Editing a minibinder against a bacterial winged helix DNA-binding protein

A tryptophan projects from a helix of the target, a bacterial winged helix DNA-binding protein, and offers its broad ring to an 80-residue, three-helix minibinder. Every structure and outcome here is a prediction, with no measured affinity behind it.

Target sequence: MQDRESWTTGSLVWHLSLRWRAGIDRALTPLGLTHAQYSVLAPLHTLVRAGDRPSQRELAEQTGLQPIYISKLVRALERGGFVSSERDPRDARAVRLDLTEQGHRIALRAKDIVQQLDHENTRALRGKGDHELVELHRALSALLDATDAADE

Starting binder: SMELYRALKEEIDRIIREIDDPEEIMRAIDQAVENFFTEVERRIREADSDEEVEALKRVELLGVALFFKILFQALLLFSQ

Backbone model:
Amino acid sequence: MQDRESWTTGSLVWHLSLRWRAGIDRALTPLGLTHAQYSVLAPLHTLVRAGDRPSQRELAEQTGLQPIYISKLVRALERGGFVSSERDPRDARAVRLDLTEQGHRIALRAKDIVQQLDHENTRALRGKGDHELVELHRALSALLDATDAADE
Amino acid sequence: SMELYRALKEEIDRIIREIDDPEEIMRAIDQAVENFFTEVERRIREADSDEEVEALKRVELLGVALFFKILFQALLLFSQ
């Protein structure tokens, strides 16, 4: 606690992420979800609500998650009763993803919970105009962009 | 040093490939990232120059950003 002034920026971000993820896991447990499952369910819900039935490859491209990891998370979500899949009628080797009725309800509840946690987790940065929060968003976005460049 | 970043990326790729349970994958990635931080911070403590320290701090931050990019981007920053 007193030694945070000596921590690197990376250490601060890493330890903050551990705290936020643990909070999300605790909050999602009553829904039968982990934060990892949520990381696929939420973007899938957005795409399905927009009228899409994405393949796993398309979902990987949209999320930036590795296709093999997406496959394992989709299987877990199917076993949980949240996601269904069908063969693409135009390409029998492709699988198209959809949400079950329960998957739709749970995704909406999970998104509300995560949004509330985001609000709570950023409370210390809130004030008139939310200037500190805006600057944090900009800084984190820049760091994510730098990772894209480094992966060339 | 960029070799630490590349080693972390390779370890994450291996974990995702070799472990079947996605929750076990997450726990193994957490441990890999923690080990990465431990080693980077050890090298910072043992560094002989300010330039080496700054290079190590940049590598450390790339490791964190890699973790967020790959596994948590949709959860923490872009949940909507």

Each round edits the reference, meaning the best design so far. Edited residues always belong to the binder, and the residues they touch to the target.

Leu75, in the binder's third helix, rests against Ile24. Is Leu75Ile expected to be affinity-enhancing or affinity-reducing?

Result: Expected to be neither. Isoleucine keeps Ile24 and adds His35, Tyr38 and Ser39, so more neighbours need not mean a better design.

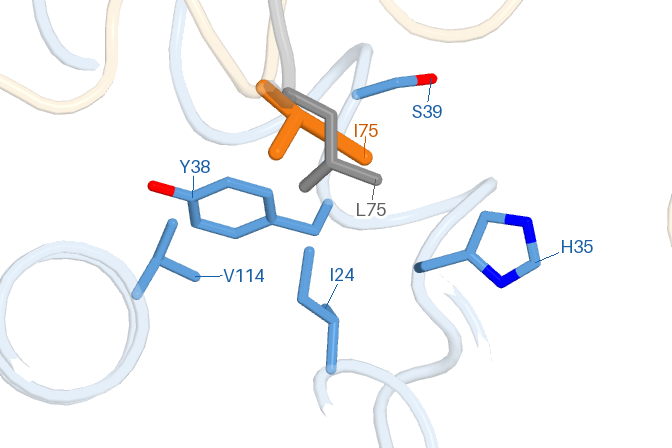
Leu75Ile, with the old side chain gray, the new one orange, and target residues including Ile24, His35 and Tyr38 blue. Only one of the repeated predictions is pictured each time, with dashes for its possible hydrogen bonds; the text counts only contacts that most of the models share.

Phe37, in the second helix, covers Gly10, Ser11 and Trp14. If you try Phe37Met, what outcome for binding do you anticipate?

Result: A predicted improvement, and this becomes the reference. Methionine keeps only Ser11, while binder Val64 reaches target Trp14. A flexible chain may let nearby residues settle better than a rigid ring does.

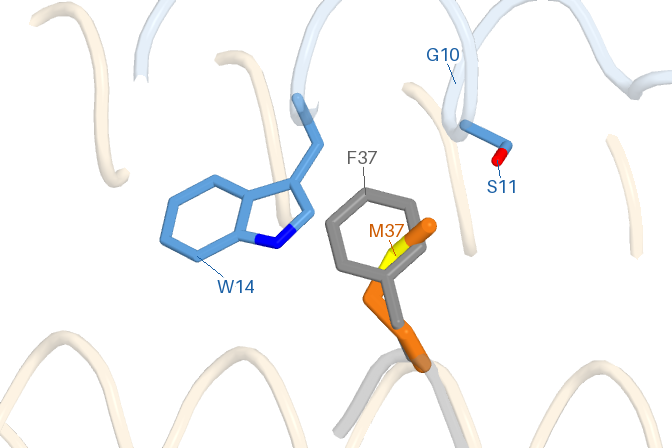
Phe37Met beside target Gly10, Ser11 and Trp14.

In the third helix, Leu76 has no steady partner and Leu77 touches Pro43. Does Leu76Phe/Leu77Ala bring about stronger binding than the reference's?

Result: No; predicted binding roughly matches it. Phe76 finds no lasting contact and Ala77 still meets Pro43.

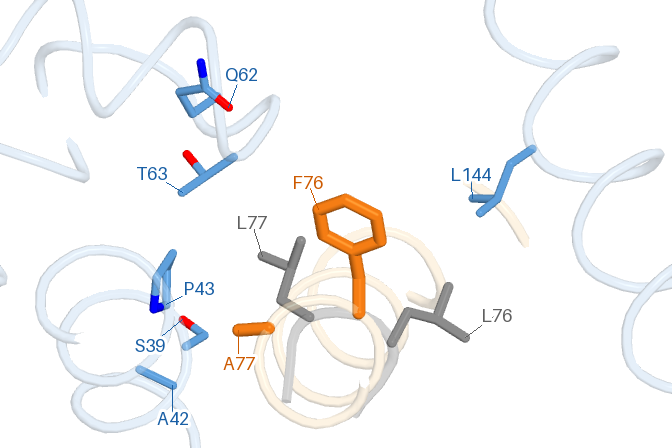
Leu76Phe/Leu77Ala with target Pro43, Thr63 and Leu144.

Second-helix Glu34 hydrogen-bonds to Trp14 and leans on it, while third-helix Phe78 touches Tyr38, Val114, Gln115 and Asp118. Would you classify binding after Glu34Asp/Phe78Met as increased, decreased or unchanged?

Result: Unchanged, as modelled. Asp34 preserves the hydrogen bond, and Met78 meets Ile24, Val114 and Asp118. Both substitutes probably retain enough of the original chemistry.

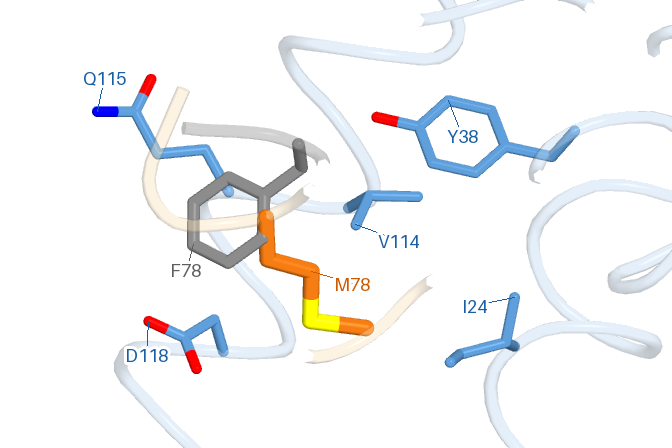
Phe78Met among target Ile24, Tyr38, Val114 and Asp118.

In the third helix, Val64 sits against Gly10, Val13 and Trp14, and Ala74 against Tyr38. Should Val64Tyr/Ala74Met enhance or reduce affinity?

Result: Expected to reduce it greatly. Tyr64 meets Gly10, Ser11 and Trp14, and Met74 meets Ser39, but binder Glu34 and Met37 lose target Trp14 and Ser11, respectively. Crowding by tyrosine is plausible, though the two edits are not separated.

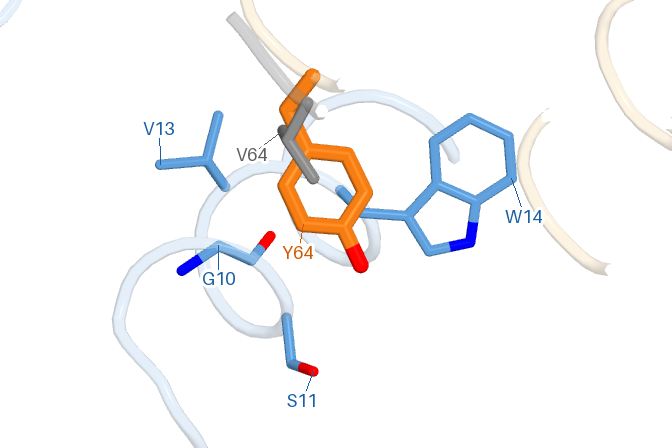
Val64Tyr against target Gly10, Ser11, Val13 and Trp14.

Leu76 makes no lasting contact. What do you anticipate from Leu76Met?

Result: Essentially no change in predicted binding. Methionine also goes unpartnered, suggesting a position outside the working interface.

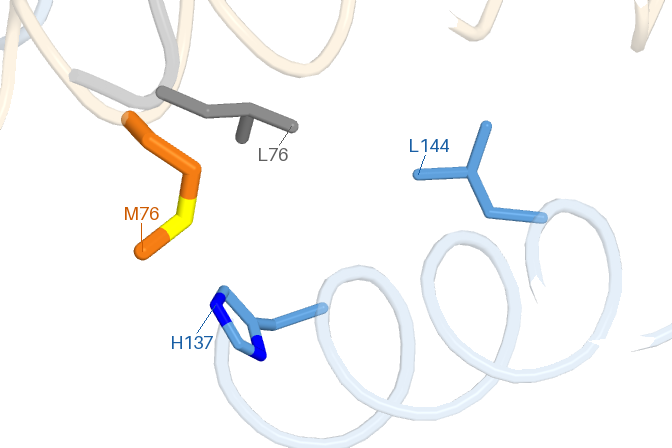
Leu76Met with target His137 and Leu144.

Asp20, in the loop after the first helix, only grazes Lys72 and Arg75. Does Asp20Asn strengthen binding?

Result: No; computed binding stays level. Asn20 just brushes Lys72, so the lost charge probably contributes little.

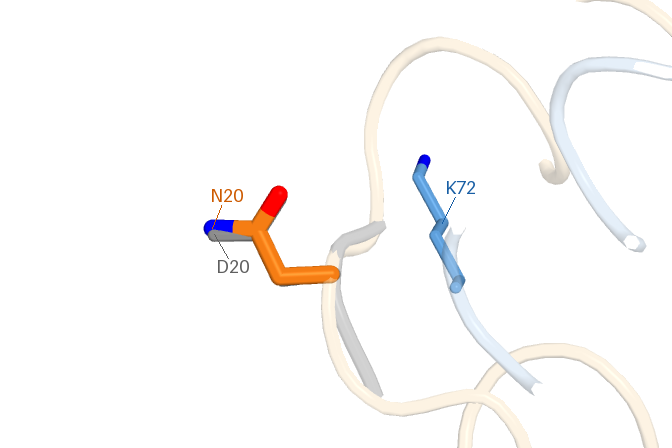
Asp20Asn near target Lys72.

Ala74 lies against Tyr38. With Ala74Gln, is binding increased, decreased or unchanged?

Result: Predicted to be unchanged. Gln74 hydrogen-bonds to the backbone of Thr63, but binder Gln73 loses its own bond there. One interaction apparently replaces another.

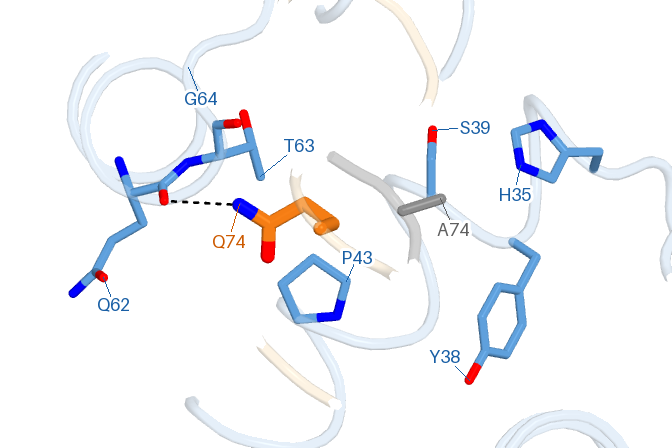
Ala74Gln among target Tyr38, Ser39 and Thr63.

Asp30, in the second helix, forms a salt bridge with Arg21. Is Asp30Asn likely to enhance or reduce affinity?

Result: Expected to do neither. Neutral asparagine hydrogen-bonds to the same arginine, which may be enough.

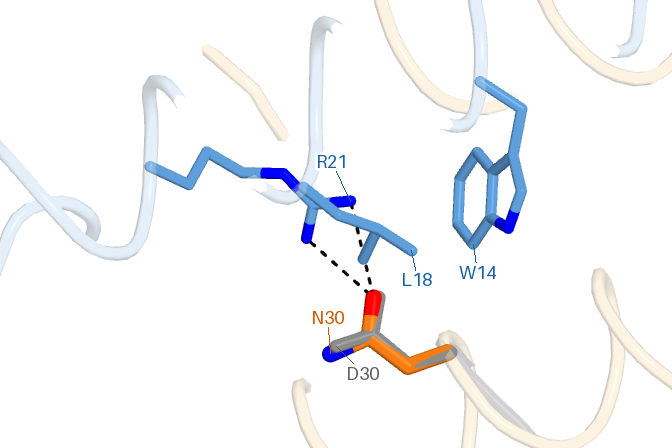
Asp30Asn with target Trp14, Leu18 and Arg21.

In the current reference, Leu75 touches Trp20. If you try Leu75Phe, what happens to binding?

Result: Essentially no predicted change. The ring rests on Ile24 instead, seemingly an even trade between hydrophobic partners.

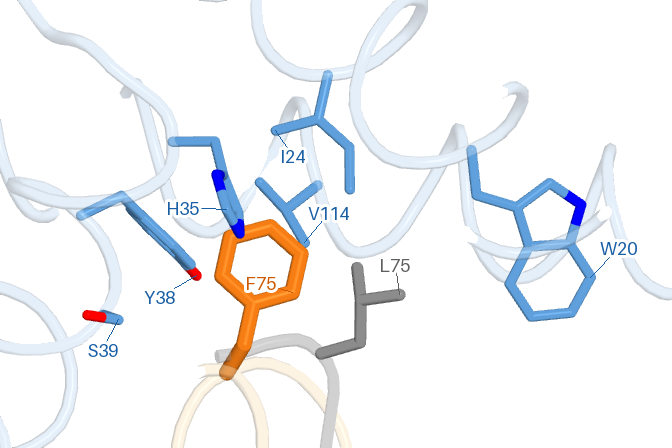
Leu75Phe near target Trp20, Ile24 and Tyr38.

Glu60, in the third helix, hydrogen-bonds to Thr8 and nestles against it and Gly10. Does Glu60Lys bring stronger binding?

Result: No, predicted binding weakens. Lysine hydrogen-bonds to both Thr8 and Ser11, so the contacts alone do not explain the decline. A target helix begins here, and the partial positive charge at its amino end may favor an acid.

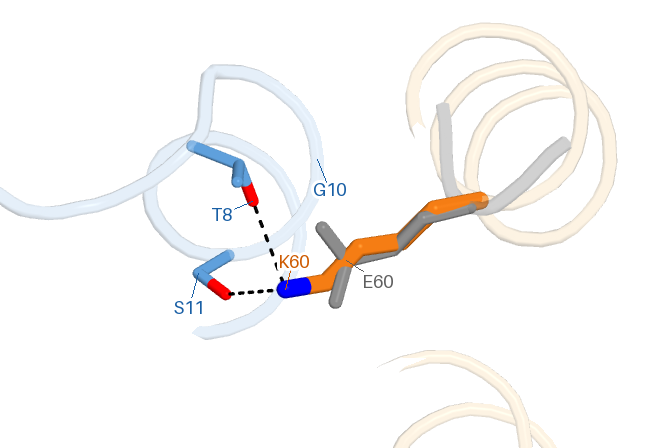
Glu60Lys beside target Thr8, Gly10 and Ser11.

Arg17, in the first helix, scarcely reaches Lys72. How would you classify the effect of Arg17Trp on binding?

Result: Unchanged in the prediction. Tryptophan lies on Ile68 and its backbone bonds to Lys72, without evident benefit.

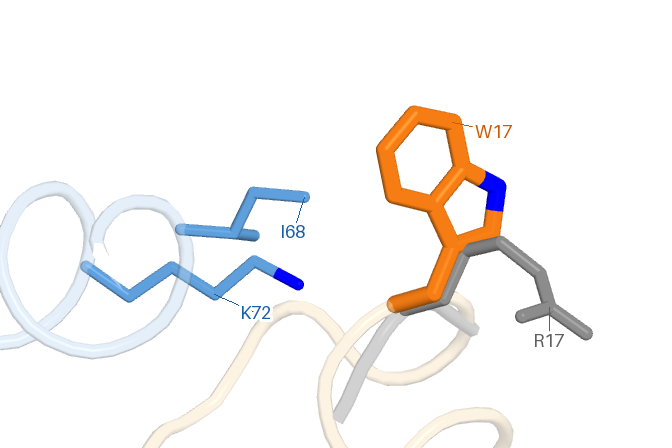
Arg17Trp with target Ile68 and Lys72.

Leu75 offers Trp20 a hydrophobic surface. Is Leu75Lys expected to be affinity-enhancing or affinity-reducing?

Result: Expected to be neither. Lysine holds no steady contact. Since isoleucine and phenylalanine also make little difference, this position probably bears little load.

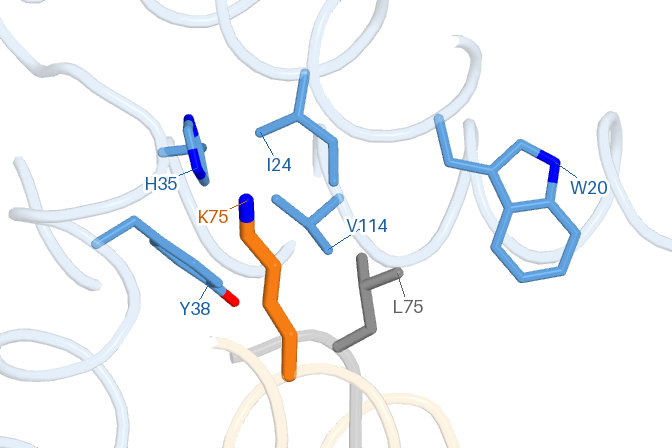
Leu75Lys near target Trp20, Ile24 and His35.

Along the third helix, Leu62 touches Ala146, Thr147 and Ala150, while Lys69 touches Leu144 and forms salt bridges with Asp148 and Asp151. What do you anticipate from Leu62Ile/Lys69Gly?

Result: Essentially no change in modelled binding. Ile62 only skims Thr147 and Ala150, and the bridges vanish. Exposed charge pairs compete with water, which may explain the tolerance.

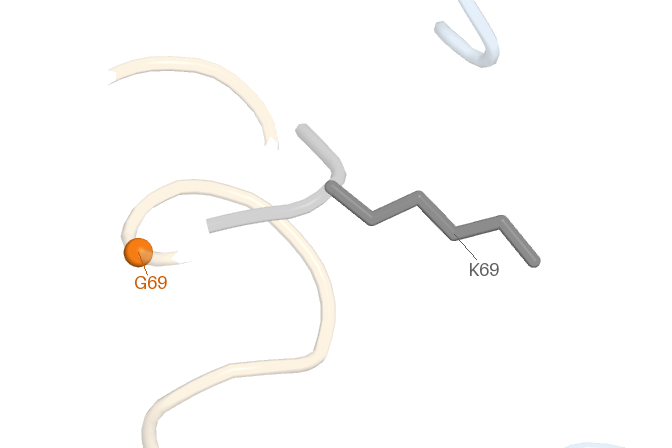
Lys69Gly, with the old binder laid onto the new pose and no target residue close enough to draw.

Met37 touches Ser11, and Ala74 touches Tyr38. Does Met37Phe/Ala74Pro bind more strongly than the reference?

Result: No, computed binding weakens. Phe37 again covers Gly10, Ser11 and Trp14, while Pro74 hardly reaches Ser39 and Thr63. Undoing the earlier methionine gain probably costs something, and proline may also strain the helix.

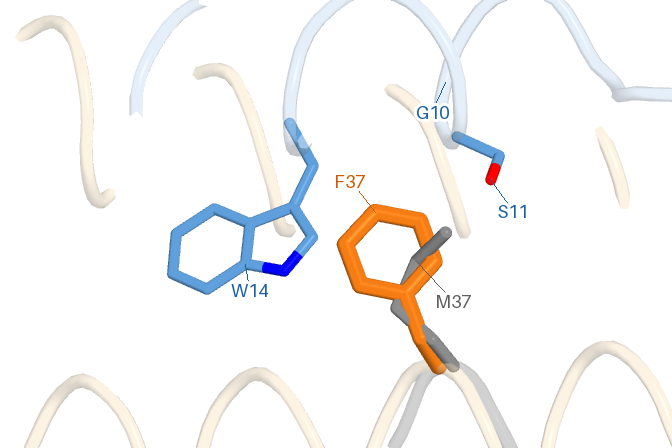
Met37Phe beside target Gly10, Ser11 and Trp14.

Second-helix Ile25 leans on Tyr69, and Glu60 engages Thr8 and Gly10. Does Ile25Val/Glu60Lys leave binding increased, decreased or unchanged?

Result: Decreased, as predicted by the modelling. Val25 retains Tyr69, and Lys60 again bonds to Thr8 and Ser11. Lysine is the likelier cause, since it also fares worse alone.

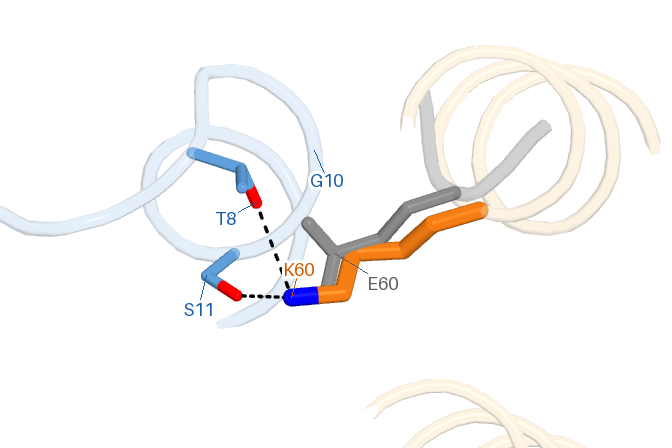
Glu60Lys with target Thr8, Gly10 and Ser11.

Val64 contacts Gly10, Val13 and Trp14; one turn along, Phe68 contacts Val13, Ser17 and Leu140. Should Val64Ala/Phe68Arg enhance or reduce affinity?

Result: Expected to enhance it, and both edits join Met37 in the reference. Ala64 keeps valine's partners with less bulk. Arg68 touches Trp14 and hydrogen-bonds to Ser17, but lies near the like charge of target Arg21. This round alone cannot apportion the credit.

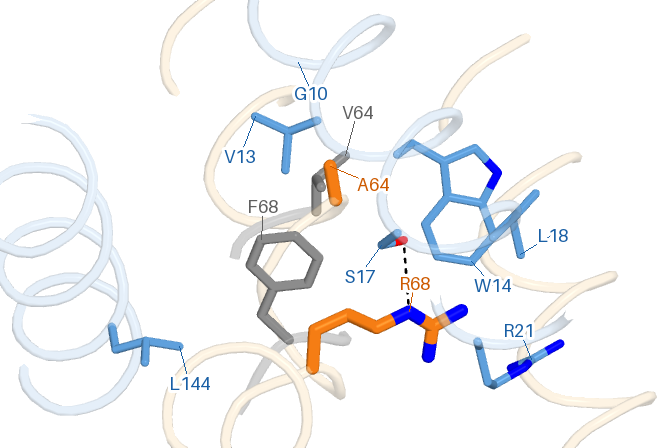
Val64Ala/Phe68Arg among target Gly10, Val13, Trp14, Ser17 and Arg21.

Arg68 now sits by Trp14, Ser17 and Arg21. If you try Arg68Phe, what outcome do you anticipate?

Result: A predicted improvement, giving a new reference. The pose shifts, and phenylalanine settles against Trp20, Leu140 and Leu144. Burying the ring and removing charge repulsion probably both help. With the arginine undone, the previous round's gain points to Ala64.

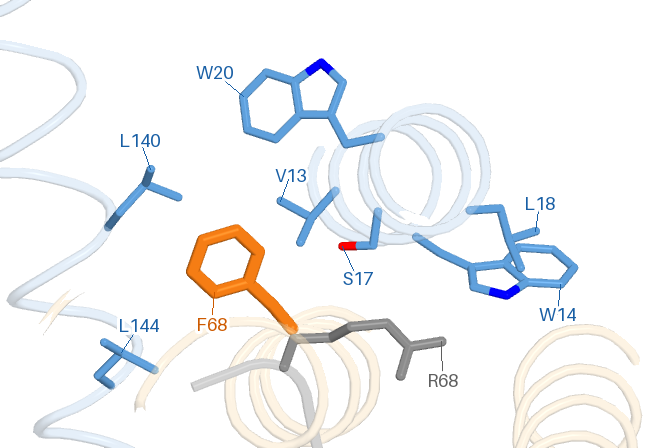
Arg68Phe among target Ser17, Trp20, Leu140 and Leu144.

The best design overall is therefore Phe37Met/Val64Ala, predicted to bind far better than the start.

Its sequence: SMELYRALKEEIDRIIREIDDPEEIMRAIDQAVENFMTEVERRIREADSDEEVEALKRVELLGAALFFKILFQALLLFSQ

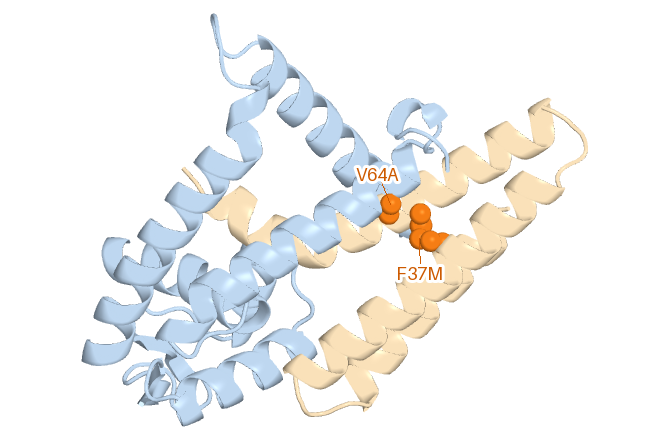
The final complex, target pale blue and binder pale orange, with the Phe37Met and Val64Ala side chains as orange spheres.

What does this target want? The predictions favor modest bulk around its Gly10 and Trp14: a small alanine at binder position 64 and a flexible methionine at 37. They favor phenylalanine over arginine at binder 68, facing target Trp20, Leu140 and Leu144, and glutamate at binder 60, beside target Thr8. Binder Leu61, Phe67, Leu71 and Phe72 extend the final hydrophobic interface, though no round tests them.

The predictions argue against lysine at binder 60 and, less certainly because they come in paired edits, against tyrosine at 64 and proline at 74. Binder positions 75 to 78 and the salt bridges from 30 and 69 tolerate the edits tried. Fit against the target's first helix appears to matter more than contacts added elsewhere.